Designing a minibinder against a MarR family regulator

The target is a winged helix-turn-helix transcriptional regulator of the MarR family. The site is a mostly helical surface with both nonpolar and polar side chains, and the binder is a helical protein of 64 residues.

Target sequence: MVSQAGPRDALVTAVENDVVAFGQRSRSGQARLAHQASTELTLAAYRILVQVAADKQCRITDLAAGFEVGKPTMSRQVVSLETLGLVDRRPDPLDGRGVLVSLSPAGKRLLRKARTIRHQWVDILLLGFDDEEAAEFARLFHRFVTRPTAYGDD

Starting binder: SEEKHEEVRQMFRFSAGMLFGDKIDSPEGKEFMRKGEEILDRIKDPEEAKRELLRLFRDYLRSQ

Folding the sequences together gives this model.
């Protein structure tokens, strides 16, 4: 059977490839940011910090569920972050065996610096566009990334 | 301040490293680094240095 991808199929393929490539580049950039802040900070630990910041305060069990890892694994990651001085742990007053995690002042500063660096990196990437192109990209990209997907509306 | 200027320098080195990757040690990467370090050595005001560094990035990206 001989068939030729139509113009739409070619466009879909190009976008698909770029989404995959951008995801890989973003993970690599986040890993570099984490390492720059502390040579002992892994990408996985950095992502946990970001989640703690988003929730202001988290239960370890909720973090474990969200990252789809076992509680012992998450507990070790949180202890590692506490050893680095980036989070504080305290007993959950509503669950005697539970632990609550929040950012320390140092953790907040680290994430603030990381956000500044990421903002500048996006600024640099947009410098390859003129102003009209950048505005159009921002509009279209927002529309693209804010659509719900069949995989997950999470 | 000297602290903020040093932060701009570290930001430049980080961003250039991400832009060039393995090619940071190529003649092109070395020239880009040389230009950025010269800007940082000449312009001590952190905000002015940052603006000139962003211009360096823009000129490079648009030439590609």
């Amino acid at each position: 059977m001989v068939s030729q991808a139509g113009p739409r199929d070619a466009l879909v393929t190009a976008v698909e490839n770029d989404v995959v490539a951008f995801g890989q580049r973003s993970r690599s950039g986040q890993a570099r940011l984490a390492h720059q802040a502390s040579t002992e900070l892994t990408l996985a630990a950095y992502r946990i910090l970001v989640q703690v910041a988003a929730d202001k305060q988290c239960r370890i069990t909720d973090l474990a569920a969200g990252f789809e890892v076992g509680k012992p694994t998450m507990s070790r990651q949180v202890v590692s972050l506490e050893t680095l001085g980036l989070v504080d742990r305290r007993p959950d007053p509503l669950d005697g065996r539970g632990v609550l995690v929040s950012l320390s002042p140092a953790g907040k500063r680290l994430l603030r610096k990381a956000r500044t660096i990421r903002h500048q990196w996006v600024d640099i990437l947009l410098l390859g566009f003129d102003d009209e192109e950048a505005a159009e990209f921002a509009r279209l990209f927002h529309r693209f990334v804010t659509r719900p997907t069949a995989y997950g509306d999470d | 301040s000297e602290e903020k200027h040093e932060e701009v320098r570290q930001m430049f080195r980080f961003s250039a490293g991400m832009l060039f990757g393995d090619k940071i040690d190529s003649p092109e990467g070395k020239e880009f680094m040389r230009k950025g370090e010269e800007i940082l050595d000449r312009i001590k005001d952190p905000e002015e240095a940052k603006r000139e560094l962003l211009r360096l990035f823009r000129d490079y990206l648009r030439s590609q």

All structures are computed, and effects on binding are inferred from those models rather than measured. Each variant makes replacements in the template, the best binder up to that point, and is compared with it.

Problem. What does Phe57Met/Arg58Ser do to the starting binder?

Solution. It is predicted to destabilize the complex. In helix 3, Phe57 rests against target Ile124 and Arg58 against target Leu127. The variant cannot be placed reliably, perhaps because losing a ring and a long side chain leaves that nonpolar patch poorly covered.

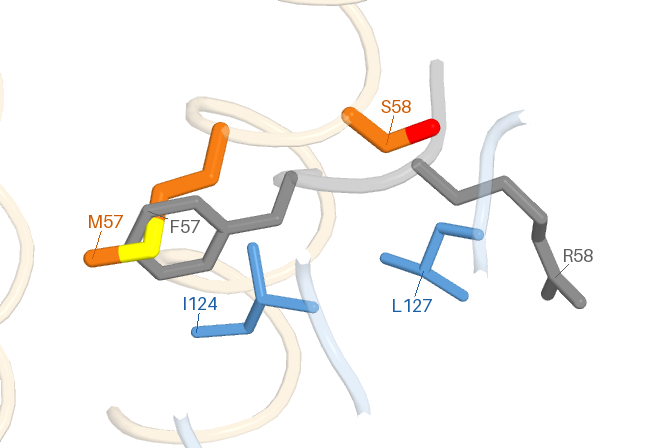
Phe57Met/Arg58Ser near target Ile124 and Leu127, with old side chains gray, new ones orange and target residues blue. Only one of the repeated predictions is pictured each time, with dashes for its possible hydrogen bonds; the description keeps to bonds found in a majority of the models.

Problem. How does Leu54Asn/Leu61Asn fare?

Solution. The prediction is a less stable complex. Both leucines of helix 3 touch target Ile124, and Leu54 also meets target Leu127. No dependable binding mode emerges, plausibly because polar amides are costly to bury against hydrocarbon.

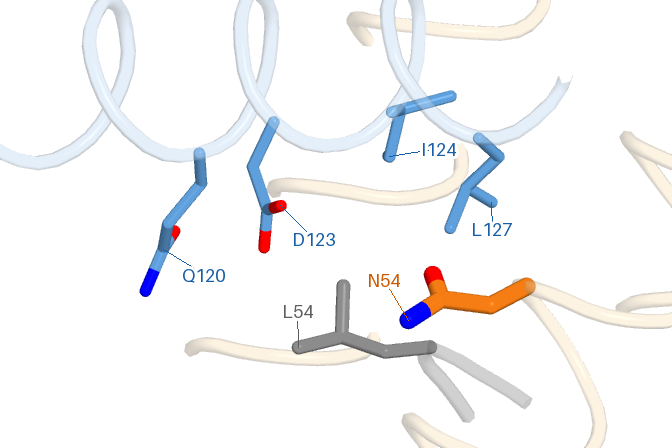
Leu54Asn near target Gln120, Asp123, Ile124 and Leu127.

Problem. What follows from Glu7Arg/Met11Arg?

Solution. This pair is predicted to destabilize the complex. In helix 1, Glu7 only grazes target Lys113, while Met11 lies against target Ile117 and Gln120. The variant's placement is uncertain. Positive charge may suit neither the lysine nor the isoleucine.

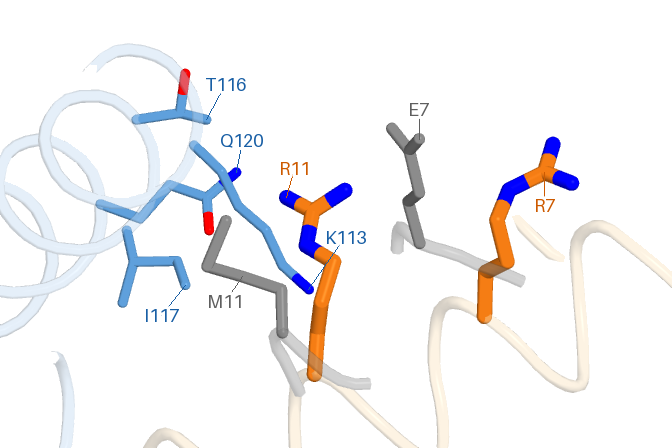
Glu7Arg/Met11Arg near target Lys113, Thr116, Ile117 and Gln120.

Problem. What is the effect of Leu54Ile/Arg62Lys?

Solution. Predicted stability is about unchanged, so the template stays. Ile54 keeps target Leu127 but loses Ile124, and Lys62 gives up the arginine's hydrogen bond to the backbone of target Leu127. New contacts may compensate: binder Phe14 reaches target Gly29 and Trp121, and binder Met18 reaches target Arg25.

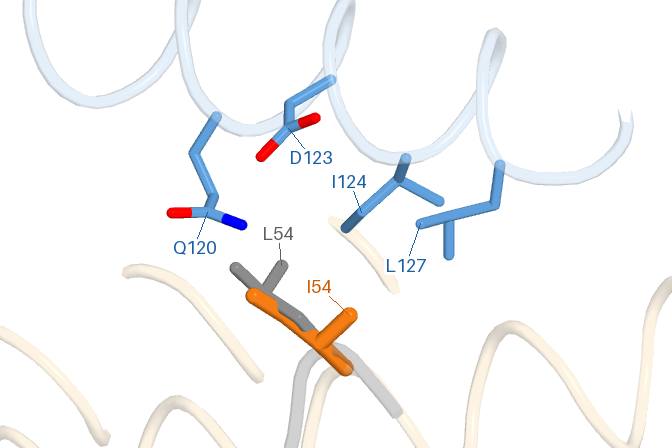
Leu54Ile near target Gln120, Asp123, Ile124 and Leu127.

Problem. What does Arg55Leu do?

Solution. It is predicted to stabilize the complex, and the variant becomes the template. Neither side chain at this helix 3 position engages the target consistently, so contacts do not explain the gain. Leucine might improve the binder's own packing.

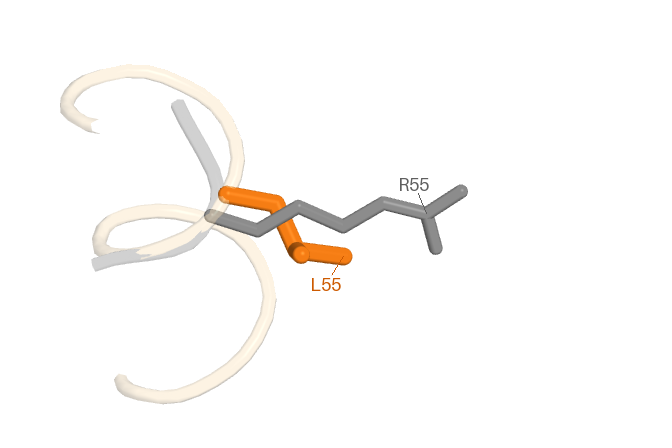
Arg55Leu, with no target residue close enough to draw.

Problem. How does Glu3Lys/Ser15Asn compare?

Solution. A more stable complex is predicted, and both replacements enter the template. Position 3 stays clear of the target. In helix 1, Ser15 only brushes target Trp121 and Ile124, whereas Asn15 settles against both, although binder Met11 loses target Gln120. The fuller fit may help, but neither replacement is tested alone.

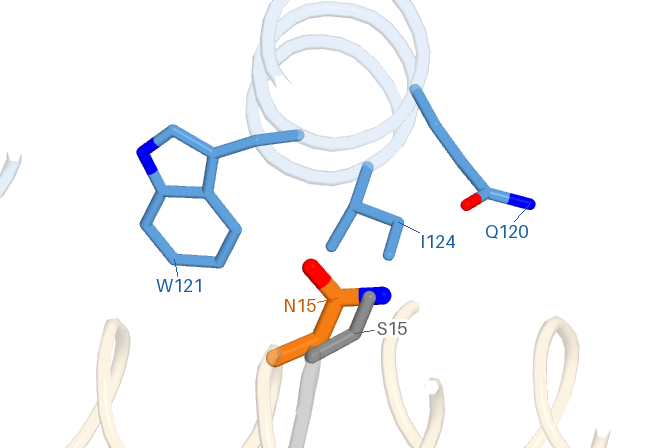
Ser15Asn near target Gln120, Trp121 and Ile124.

Problem. What happens with Phe14Leu/Arg58Leu?

Solution. The pair is predicted to destabilize the complex greatly, and no reliable arrangement is found. In the template, Phe14 spans target Arg32, Leu33, Gln36 and Ile117, and Arg58 covers target Leu127. Leucine may be too small to replace the ring, though either replacement could be responsible.

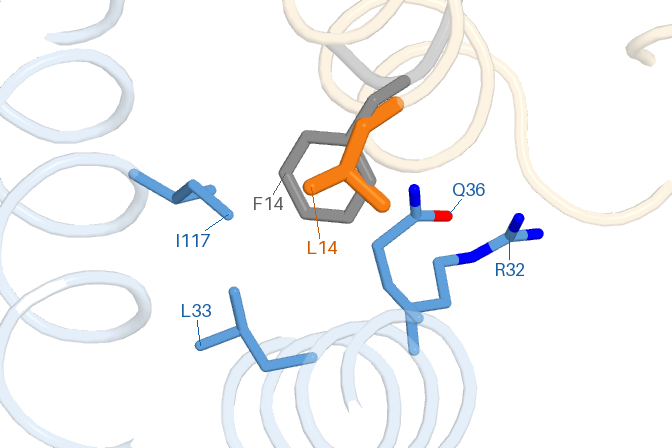
Phe14Leu near target Arg32, Leu33, Gln36 and Ile117.

Problem. What comes of Met11Leu/Phe57Gln?

Solution. A large loss of stability is predicted. Met11 contacts target Ile117 and Phe57 contacts target Ile124, but the variant has no convincing fit. Polar glutamine is probably a poor substitute for a ring beside isoleucine, although the effect of Leu11 cannot be separated.

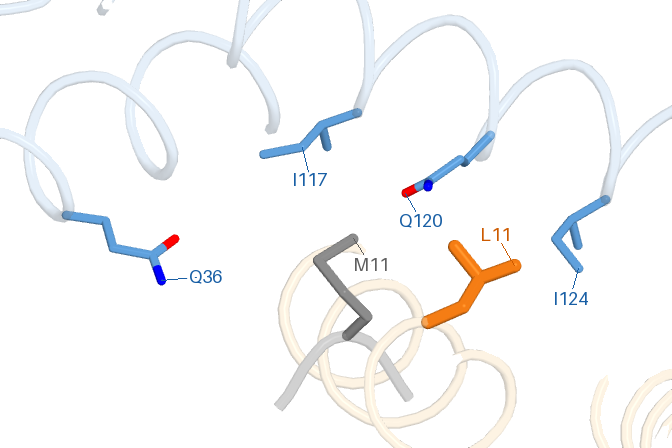
Met11Leu near target Gln36, Ile117, Gln120 and Ile124.

Problem. How does Asp22Leu/Leu61Ile fare?

Solution. It is predicted to destabilize the complex strongly, leaving the binder's position uncertain. Asp22 sits in a loop with no lasting hold on the target, while Leu61 nestles against target Ile124 and Leu125. Isoleucine's branch near the backbone may spoil that fit, or losing aspartate may disturb the loop.

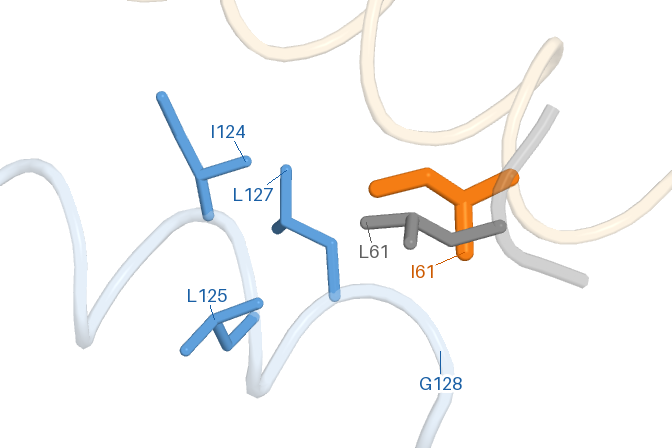
Leu61Ile near target Ile124, Leu125, Leu127 and Gly128.

Problem. What does Lys30Arg do?

Solution. It leaves predicted stability essentially the same and is not kept. This helix 2 position retains its positive charge and has no consistent target partner either way.

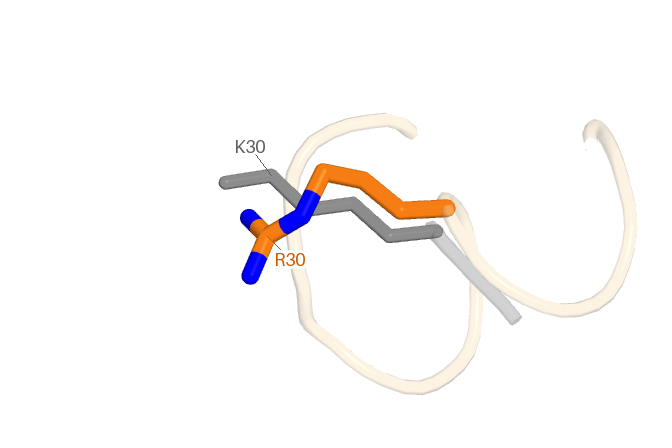
Lys30Arg, with no target residue close enough to draw.

Problem. What is the effect of Asn15Leu?

Solution. Leucine here is predicted to destabilize the complex. Like asparagine, it touches target Trp121 and Ile124. Elsewhere, the backbone of binder Gly17 gains a hydrogen bond to target Arg32, while binder Met18 loses that arginine. Helix 1 may shift, but the contacts do not clearly explain the loss.

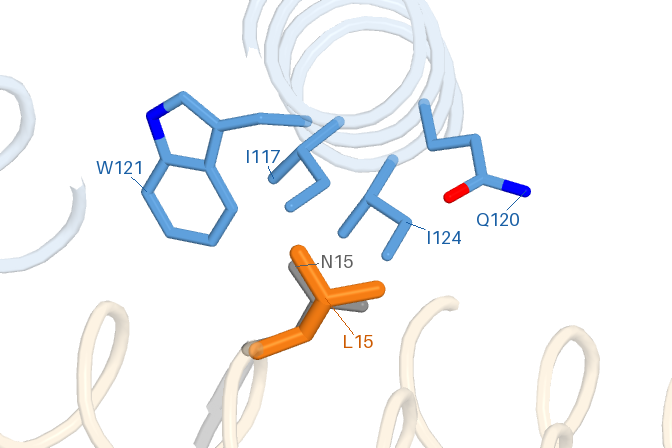
Asn15Leu near target Ile117, Gln120, Trp121 and Ile124.

Problem. What does Met11Arg do alone?

Solution. The complex is predicted to be less stable. Arg11 makes a hydrogen bond to target Gln120 but abandons methionine's contact with target Ile117. The polar bond apparently does not repay the lost nonpolar packing.

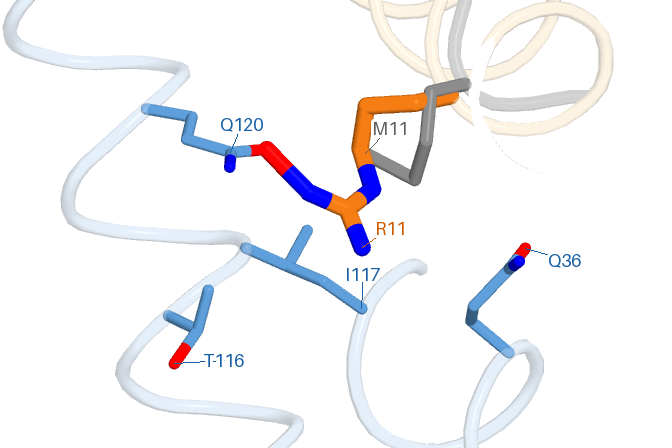
Met11Arg near target Gln36, Thr116, Ile117 and Gln120.

Problem. What follows from Met18Val?

Solution. It is predicted to destabilize the complex sharply. Met18, in helix 1, stretches across target Gly29, Arg32 and Trp121, and with valine no trustworthy complex is modelled. Valine is shorter, branches close to the backbone and is less suited to helices, all of which may matter.

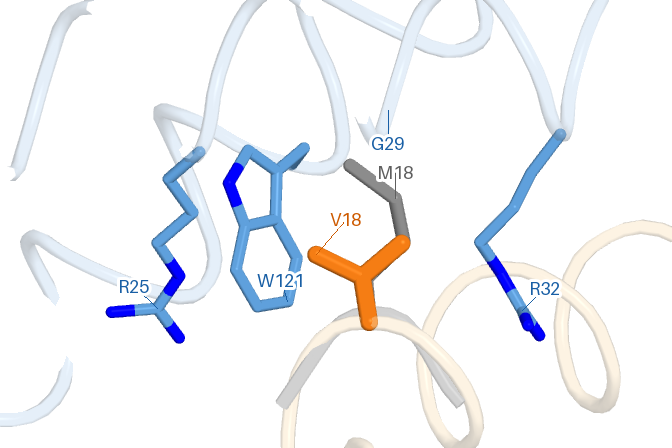
Met18Val near target Arg25, Gly29, Arg32 and Trp121.

Problem. How does Met11Trp/Lys30Arg compare?

Solution. The pair is predicted to stabilize the complex and is carried into the template. Trp11 rests on target Ile124 where methionine met Ile117, and Arg30 stays out of the interface. Since Lys30Arg alone is neutral on the same template, tryptophan probably supplies the gain, perhaps through its broad nonpolar face.

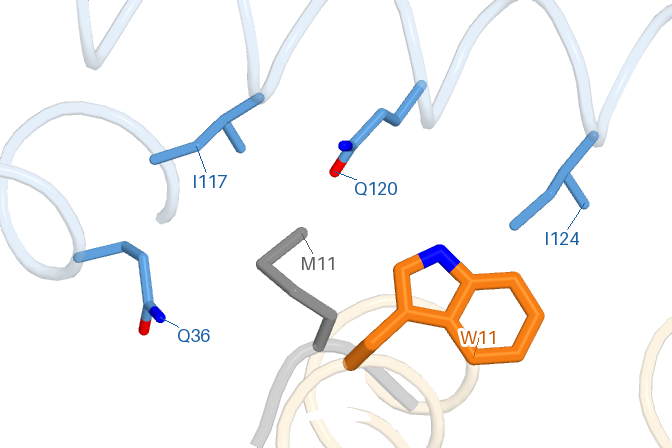
Met11Trp near target Gln36, Ile117, Gln120 and Ile124.

Problem. What happens with Leu54Phe?

Solution. Predicted stability falls. Both side chains touch target Leu127, so the contacts offer no clear explanation. The ring adds bulk without finding a new partner and may fit less comfortably.

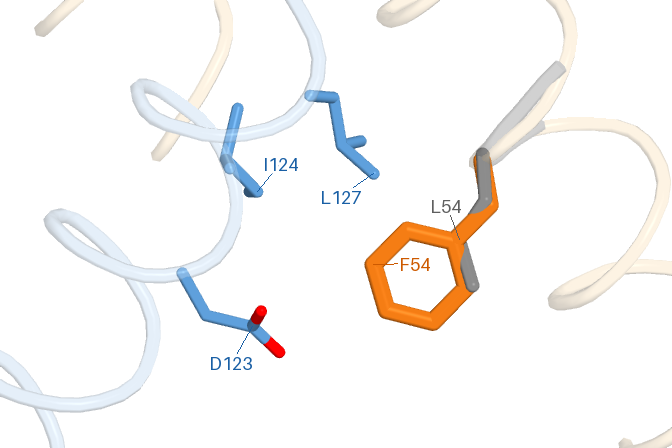
Leu54Phe near target Asp123, Ile124 and Leu127.

Problem. What does Met18Ala do?

Solution. It is predicted to destabilize the complex. Ala18 keeps target Trp121 but loses Gly29 and Arg32, suggesting that methionine's reach matters. The smaller alanine still gives a defined interface where valine did not, hinting that branching adds a penalty, although the templates differ.

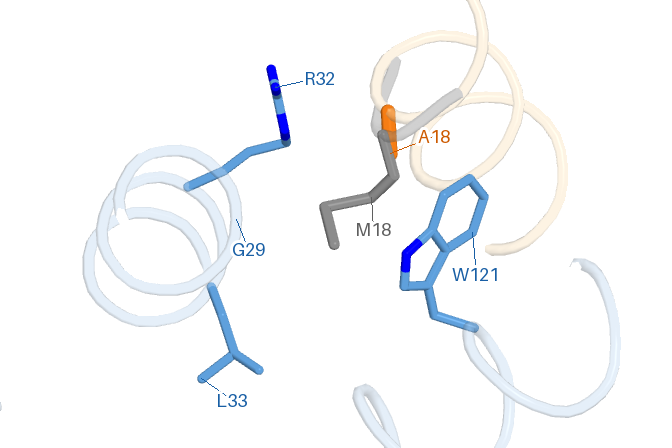
Met18Ala near target Gly29, Arg32, Leu33 and Trp121.

The best design overall carries Glu3Lys/Met11Trp/Ser15Asn/Lys30Arg/Arg55Leu. Its complex is predicted to be far more stable than the starting one, and its interface is modelled with confidence.

Final binder: SEKKHEEVRQWFRFNAGMLFGDKIDSPEGREFMRKGEEILDRIKDPEEAKRELLLLFRDYLRSQ

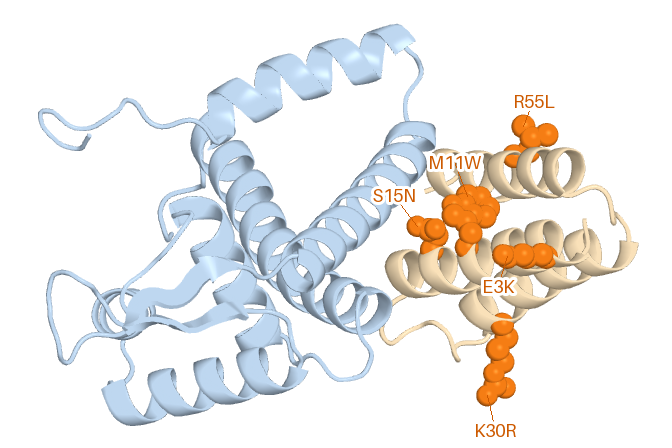
The final complex, with the target pale blue, the binder pale orange and side chains that differ from the start as orange spheres.

On binder helix 1, the predictions favor tryptophan at 11 and asparagine at 15, both against target Ile124, and a long, flexible methionine at 18 across target Gly29, Arg32 and Trp121. Binder Phe14 covers target Arg32, Leu33, Gln36 and Ile117, and the backbone of binder Leu19 forms a hydrogen bond to target Arg25.

On helix 3, they favor nonpolar Leu54, Phe57 and Leu61, together with the long Arg58, over the target's Ile124, Leu125 and Leu127. Binder Arg62 makes hydrogen bonds to the backbone of target Leu127 and Phe129, though one variant with lysine there is tolerated. Outside the interface, leucine is preferred to arginine at binder position 55.

The predictions argue against arginine at binder position 11, leucine at 15, valine or alanine at 18 and phenylalanine at 54. Evidence from paired replacements also cautions against shrinking Phe14, changing Phe57 or Arg58, putting isoleucine at 61, or setting polar amides on the nonpolar face of helix 3.